# Substitutions in a minibinder against an MmcQ/YjbR family protein

A tryptophan on a β-strand offered a broad aromatic surface at the binding site of the target, an MmcQ/YjbR family DNA-binding protein from Alphaproteobacteria. The site also included aliphatic strand residues, a loop tyrosine and a helical arginine. The binder was a helical miniprotein of 76 residues.

Target sequence: MTLDDYNGFCASLPATNHVVQWGGAHVWKVGTKVFAIGGWDQGRQLFVTFKCSDIAYDVLKEQPGLRPAPYLASRGMKWIQRQTSQSMDDGALEDYLRESHRLVALKLTKQARKELGLGAS

Starting binder sequence: SEMTLLEVIEEGLKEPAKEYKETGGLSPKAIFSMIQLFIWITISAEDSDDPEDHELAKKYTENPDESFLEQIKKLI

The two are predicted to dock like this:
């Protein structure tokens, strides 16, 4: 997945916005909340980080080319960083990005979801 | 047990601060580690209902007038 592919996919999800922060990290939000971070390891590879369900996190953290997102596990937060496509191809990554968007959108207030056009489902 | 946001910040700054003290600079690896730390401070604060976590995120991420390296130097 290229940076353009990543940005194009995240942009296709409802109520999303984009900011480039902290040395070139491409941060995607639903409303006010981050659901995806795309960044290069030292500017050379696209690492993609996303929120998981409890079950997905437990499975994915054990797979080659995937790891718990740095620092967040110490806070009990279940985010996975894909560093390589070895265990997760780009199609599967898109599915997990869509699930991350859904999980994070559930953390928005009911009013915010309504104003953004995000349904209960 | 889970760490507080302040504990995560302090732990994440240890190795970059040691490298800076010993060498007067930061390696590309240390810079990348600091980039990840600051992004994750933002995410953690956004998922928190604790006002203290929001204030910490402001303290560590709200200096738009300074270069990224200058901001790191102030924290370590």
């Amino acid at each position: 997945m290229t940076l353009d592919d990543y940005n194009g996919f995240c942009a296709s999800l409802p109520a999303t916005n984009h900011v480039v922060q902290w040395g070139g990290a491409h941060v995607w939000k639903v409303g006010t909340k981050v659901f995806a971070i795309g960044g290069w390891d030292q500017g050379r590879q696209l690492f993609v980080t996303f929120k998981c369900s409890d079950i997905a996190y437990d499975v994915l953290k054990e797979q080659p080319g995937l790891r718990p997102a740095p620092y967040l596990a110490s806070r009990g937060m279940k985010w996975i960083q894909r560093q390589t496509s070895q265990s997760m191809d780009d199609g599967a990554l898109e599915d997990y990005l869509r699930e991350s968007h859904r999980l994070v959108a559930l953390k928005l207030t009911k009013q915010a979801r309504k104003e953004l056009g995000l349904g209960a489902s | 047990s889970e760490m507080t946001l302040l504990e995560v910040i302090e732990e994440g700054l240890k190795e970059p601060a040691k490298e800076y003290k010993e060498t007067g600079g930061l390696s590309p690896k240390a810079i990348f580690s600091m980039i990840q730390l600051f992004i994750w401070i933002t995410i953690s604060a956004e998922d928190s209902d604790d006002p203290e976590d929001h204030e910490l995120a402001k303290k560590y991420t709200e200096n738009p007038d300074e270069s990224f390296l200058e901001q790191i130097k102030k924290l370590i």

All structures and effects described here were model predictions, and none was tested by experiment. Each mutant was made from, and compared with, the baseline, meaning the best design up to that point. All substitutions were in the binder.

## 1. S33W and E46I

Together, S33W and E46I were expected to reduce affinity sharply. On binder helix 2, Ser33 had hydrogen-bonded to target Tyr71, and Glu46 to target Lys33 and the Val34 backbone. The mutant could not be placed reliably on the target. Exchanging two polar side chains for hydrophobic ones may have cost hydrogen bonds, but their effects could not be separated.

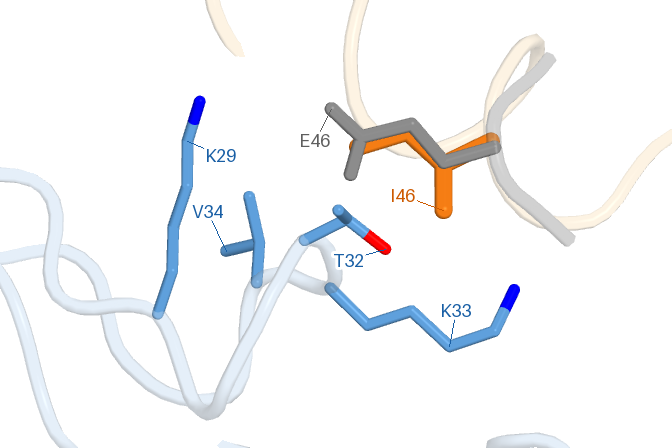
E46I is shown with the old side chain in gray, the new one in orange, and target Lys29, Thr32, Lys33 and Val34 in blue. Here and below, any dashes link polar atoms that lie close in one sampled model; the text counts only contacts that most of the models share.

## 2. I39D and I43W

A large reduction in affinity was expected from I39D with I43W. Both isoleucines lay on binder helix 2, Ile39 against target Trp22 and Ile37, and Ile43 against target Val34, Ile37 and Trp79. No dependable binding mode emerged. This hydrophobic patch probably suited neither a buried carboxylate nor a bulky indole.

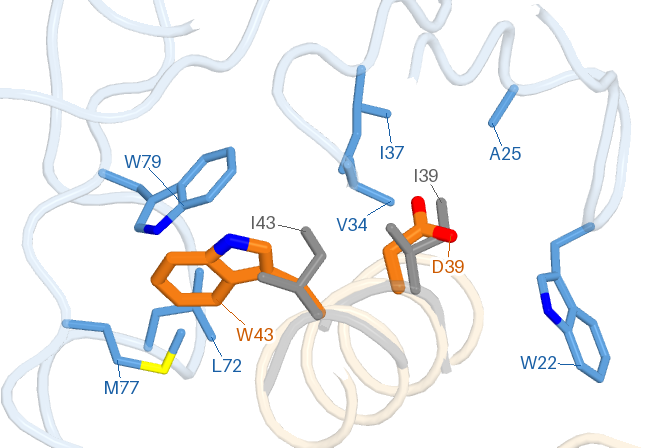
I43W and I39D are overlaid on the earlier design's pose, near target Trp22, Val34, Ile37 and Trp79.

## 3. V8F and Q36S

The mutant carrying V8F and Q36S was expected to have reduced affinity. Val8, on binder helix 1, had rested against target Tyr71 and Arg75, while binder Gln36 had touched target Pro70 and hydrogen-bonded to target Gln81. The mutant's placement was uncertain, but serine was plausibly too short for that bond, and phenylalanine may have caused crowding.

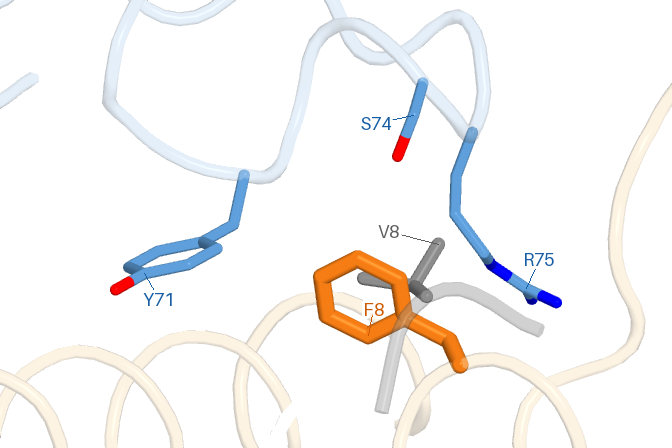
V8F appears beside target Tyr71, Ser74 and Arg75.

## 4. G12V

On its own, G12V was expected to reduce affinity. Gly12 of binder helix 1 had only grazed target Tyr71, and the mutant yielded no trustworthy complex. The contacts did not explain the loss, although there may have been no room for a branched side chain.

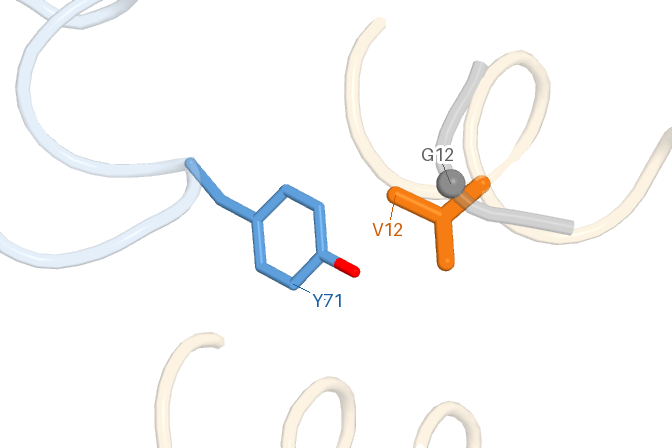
G12V is shown next to target Tyr71.

## 5. W40F

W40F was expected to enhance affinity greatly, and this mutant became the baseline. On binder helix 2, Trp40 had lain among target Ile37, Thr49, Ala69, Pro70, Tyr71 and Leu72, with a hydrogen bond to the Pro70 backbone. Phenylalanine kept all but that bond and the Ala69 contact. Elsewhere, binder Ile39 gained target Ala25, and binder Glu46 lost its hydrogen bonds. A gain despite these lost bonds suggested that the indole had been too large for the pocket.

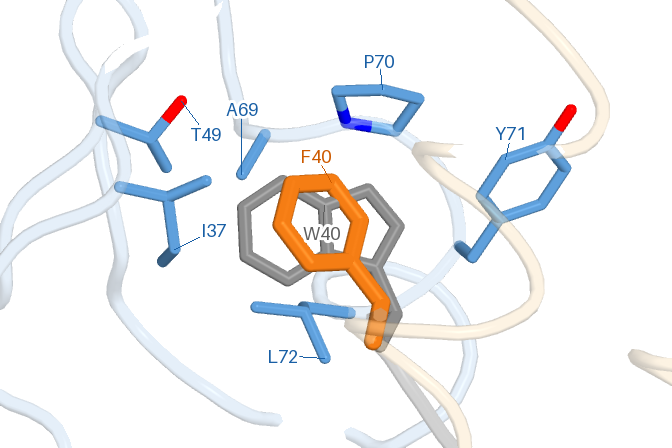
W40F is surrounded by target Ile37, Thr49, Ala69, Pro70, Tyr71 and Leu72.

## 6. E2N, F40A and T61N

Combining E2N, F40A and T61N was expected to enhance affinity, and all three were carried forward. Binder Ala40 touched only target Tyr71 and Leu72, while nearby binder Gln36 gained packing against target Pro70 and Tyr71, and binder Thr42 reached target Trp22. In the binder's loops, Asn2 kept target Arg75 but not Gly76, and Asn61 made no persistent contact. A small residue at position 40 may have let helix 2 settle better, though its contribution was not isolated.

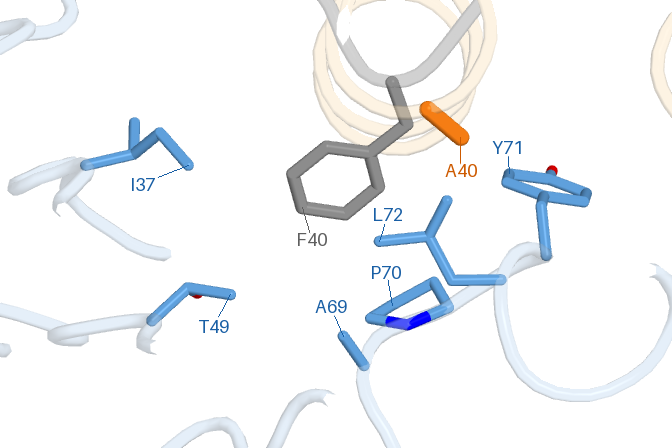
F40A is drawn with target Ile37, Thr49, Pro70, Tyr71 and Leu72.

## 7. N2F and T4S

Affinity was expected to remain about the same with N2F and T4S, so the baseline stood. In the binder's N-terminal loop, Phe2 added target Ser74 to the existing Arg75 contact, and Ser4 skimmed Arg75 as threonine had. Extra hydrophobic surface here apparently offered little.

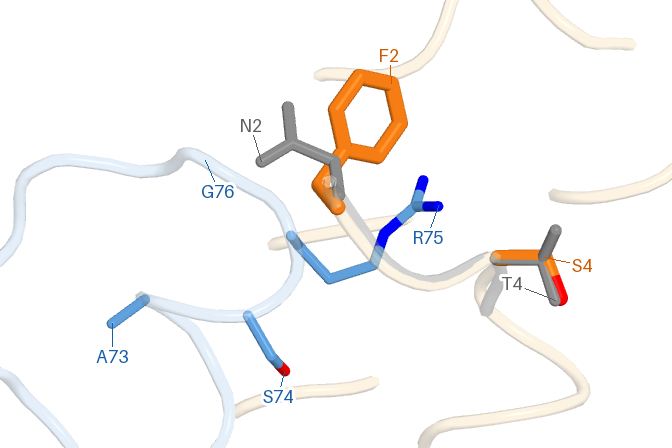
N2F and T4S lie near target Ala73, Ser74, Arg75 and Gly76.

## 8. M3E, F32Y and I43F

M3E, F32Y and I43F were jointly expected to reduce affinity severely. Binder Glu3 preserved methionine's contacts with target Ser74 and Arg75. Binder Tyr32 kept target Phe47 and hydrogen-bonded to Gln81, but left target Trp40 and Asp41. Binder Phe43 added target Ile37, while binder Glu46 lost the bonds to target Lys33 and Val34 that had returned in the baseline. The larger rings may have displaced helix 2.

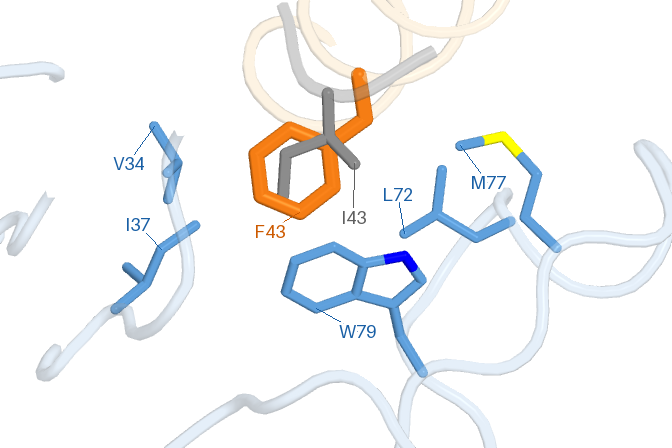
I43F faces target Val34, Ile37, Leu72, Met77 and Trp79.

## 9. S33D and F38Q

Enhanced affinity was expected from S33D with F38Q, and both helix 2 substitutions entered the baseline. Binder Asp33 gave up serine's hydrogen bond to target Tyr71, whereas binder Gln38 lay against target Trp22 as phenylalanine had. Binder Gln36 gained target Trp40, and binder Glu62 lost target Gln21 and Trp22. These changes did not clearly account for the gain, but indicated that neither the serine's bond nor the aromatic ring was essential.

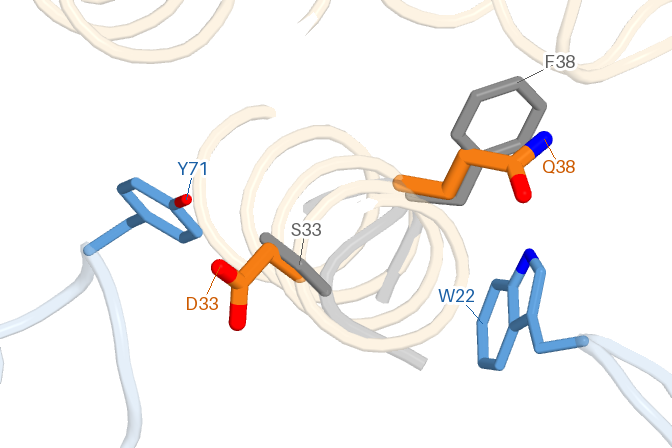
F38Q and S33D are shown with target Trp22 and Tyr71.

## 10. I35F, L37F and F68L

The combination of I35F, L37F and F68L was expected to reduce affinity. Binder Phe35 stayed on target Trp22 but exchanged target Trp40 for Gly23. Binder Phe37 met target Tyr71 as leucine had, and position 68 on helix 4 had no lasting target contact in either form. Losing the isoleucine that spanned both target tryptophans was one possible cause.

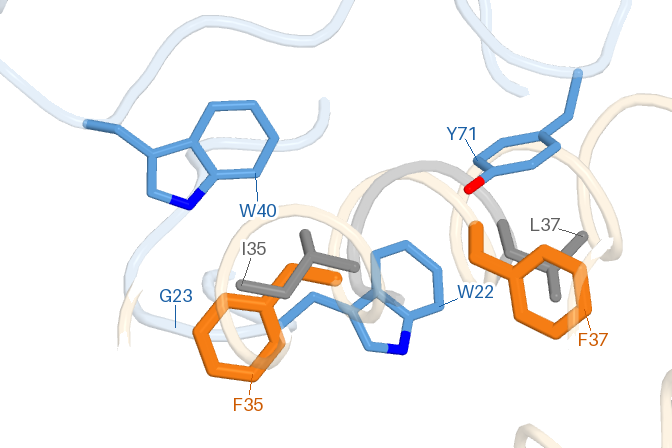
I35F and L37F appear with target Trp22, Gly23, Trp40 and Tyr71.

## 11. N2Q and I39F

With N2Q and I39F, a reduction in affinity was expected. Binder Gln2 added target Gly76. Binder Phe39 kept target Trp22 and Ile37, lost Trp40, and extended to target Val34, Thr49, Leu72 and Trp79. Broader contact thus brought no predicted benefit, perhaps because the ring intruded on surface already covered by binder Ile43.

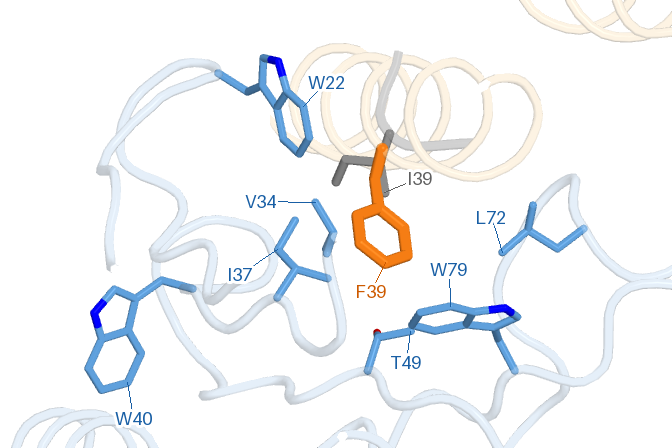
I39F sits among target Trp22, Val34, Ile37, Trp40, Thr49, Leu72 and Trp79.

## 12. F32V, L37F and Q38N

This mutant, bearing F32V, L37F and Q38N, was expected to have greatly reduced affinity. Binder Phe32 had packed against target Trp40 and Phe47, but valine only brushed Trp40. Binder Phe37 and Asn38 retained target Tyr71 and Trp22, respectively, although binder Val8 and Gln36 both lost Tyr71. Lost aromatic packing at position 32 probably contributed, and the new ring at 37 may have disturbed its neighbours.

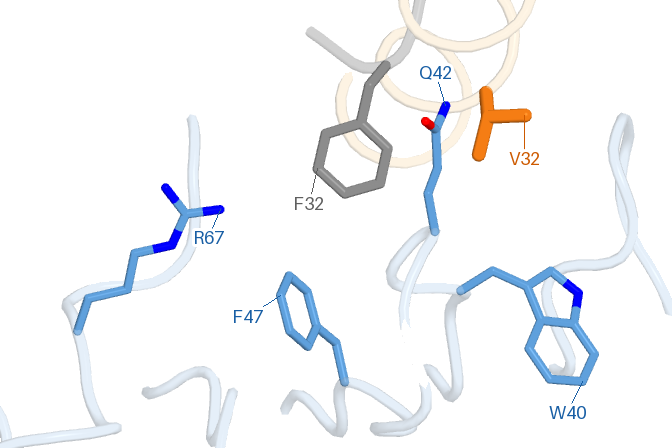
F32V is drawn beside target Trp40, Gln42, Phe47 and Arg67.

## 13. L37M, I39W and A40L

A steep reduction in affinity was expected for L37M, I39W and A40L together. Binder Met37 and Leu40 kept their predecessors' partners. Binder Trp39 retained target Ile37 but traded target Trp22 and Trp40 for Ala25 and Gly39. Binder Ile35 and Gln36 also lost target Trp40, suggesting that added bulk had unseated this face of helix 2.

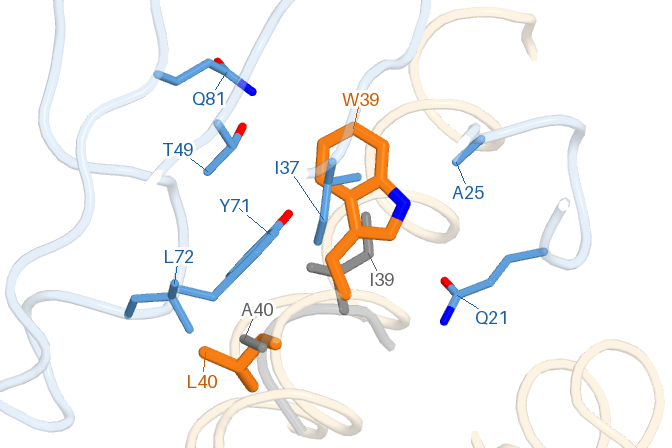
I39W and A40L are shown with target residues including Ala25, Ile37, Tyr71 and Leu72.

## 14. N2G and N61M

The loop substitutions N2G and N61M were expected to reduce affinity. Binder Gly2 lost asparagine's packing against target Arg75 and scarcely reached Ser74. Binder Asn61 hydrogen-bonded to target Trp22 in this baseline, whereas methionine found no stable partner. Either loss could have mattered.

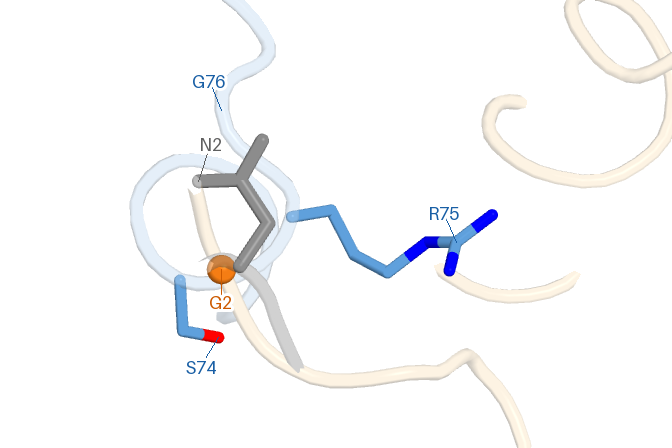
N2G appears near target Ser74, Arg75 and Gly76.

## 15. M3D, L5D and E46F

Introducing M3D, L5D and E46F was expected to reduce affinity drastically. Binder Met3 had packed against target Ser74 and made backbone hydrogen bonds with Ser74 and Arg75; aspartate kept none of this. Binder Phe46 packed against target Val34 but could not replace glutamate's hydrogen bond to its backbone. A new salt bridge from binder Asp5, on helix 1, to target Arg75 evidently did not compensate.

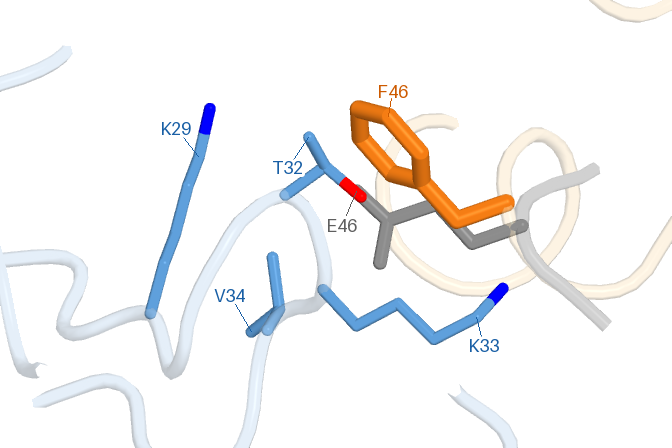
E46F is drawn with target Lys29, Thr32, Lys33 and Val34.

## 16. S44M

S44M was expected to leave affinity essentially unchanged and was not retained. On binder helix 2, Ser44 had made only glancing contact with target Leu72, Arg75 and Met77, and methionine packed against all of them. Binder Asp33 gained a backbone hydrogen bond to target Tyr71, but binder Val8 lost that tyrosine, so gains and losses may have cancelled.

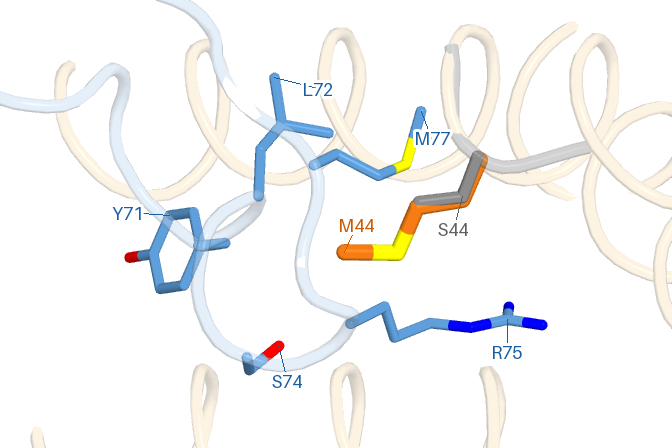
S44M is surrounded by target Tyr71, Leu72, Ser74, Arg75 and Met77.

## 17. Q36V and S44K

Greatly reduced affinity was expected when Q36V was paired with S44K. Binder Val36 kept target Tyr71 but lost target Trp40, Pro70 and the hydrogen bond to Gln81. Binder Lys44 made no consistent contact, possibly because target Arg75 repelled it. The binder shifted on the target, and its N-terminal loop lost contacts with target Ser74 and Arg75. Either substitution could have driven the shift.

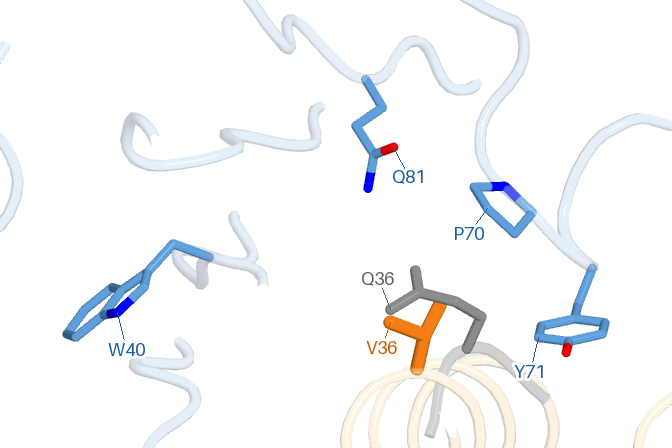
Q36V faces target Trp40, Pro70, Tyr71 and Gln81.

## 18. I35M

I35M alone was expected to reduce affinity. Binder Met35 remained on target Trp22 but reached Ala25 in place of target Trp40, while binder Glu62 gained contacts with Trp22. Phenylalanine at this position had also lost target Trp40, supporting the inference that compact, branched isoleucine fitted better between the two tryptophans.

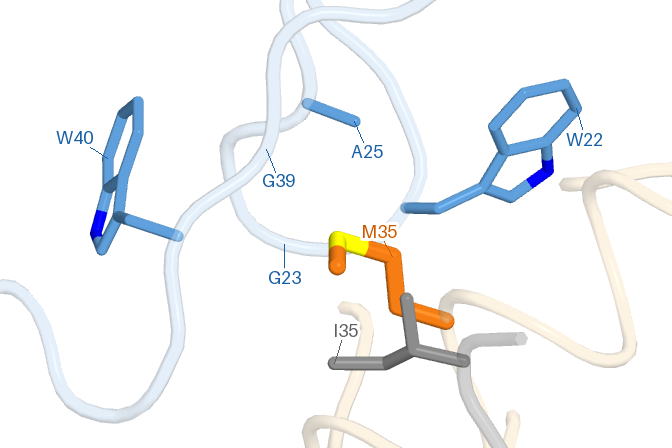
I35M is shown with target Trp22, Gly23, Ala25, Gly39 and Trp40.

## The best design and the target's preferences

Mutant 9 was the best design overall. It differed from the start by E2N, S33D, F38Q, W40A and T61N, which together were expected to enhance affinity greatly.

Final binder sequence: SNMTLLEVIEEGLKEPAKEYKETGGLSPKAIFDMIQLQIAITISAEDSDDPEDHELAKKYNENPDESFLEQIKKLI

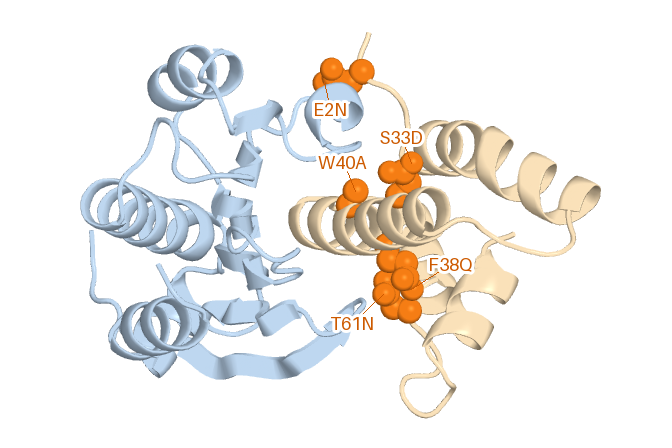
The whole final complex is shown with the target in pale blue, the binder in pale orange, and side chains that differ from the start as orange spheres.

The predictions favored an interface carried by binder helix 2. Its preferred residues were phenylalanine at 32 against target Trp40 and Phe47, and isoleucines at 35, 39 and 43 along the hydrophobic surface of target Trp22, Val34, Ile37, Trp40 and Trp79. Binder position 40 did better with less bulk than tryptophan, and held alanine in the best design. Hydrogen-bonding side chains were favored at binder Gln36, facing target Gln81, and binder Glu46, facing the target Val34 backbone, while positions 33 and 38 accepted polar residues. In the loops, the favored design placed binder Asn2 and Met3 at target Ser74 and Arg75, and binder Asn61 at target Trp22.

The predictions disfavored aromatic residues at binder positions 35, 39 and 43, methionine at 35, aspartate at 3 or 39, shorter side chains at 32 or 36, and added bulk at 8 or 12, although most of these were examined only in combination. Overall, they favored side chains sized to the target's surface over larger ones that merely touched more of it.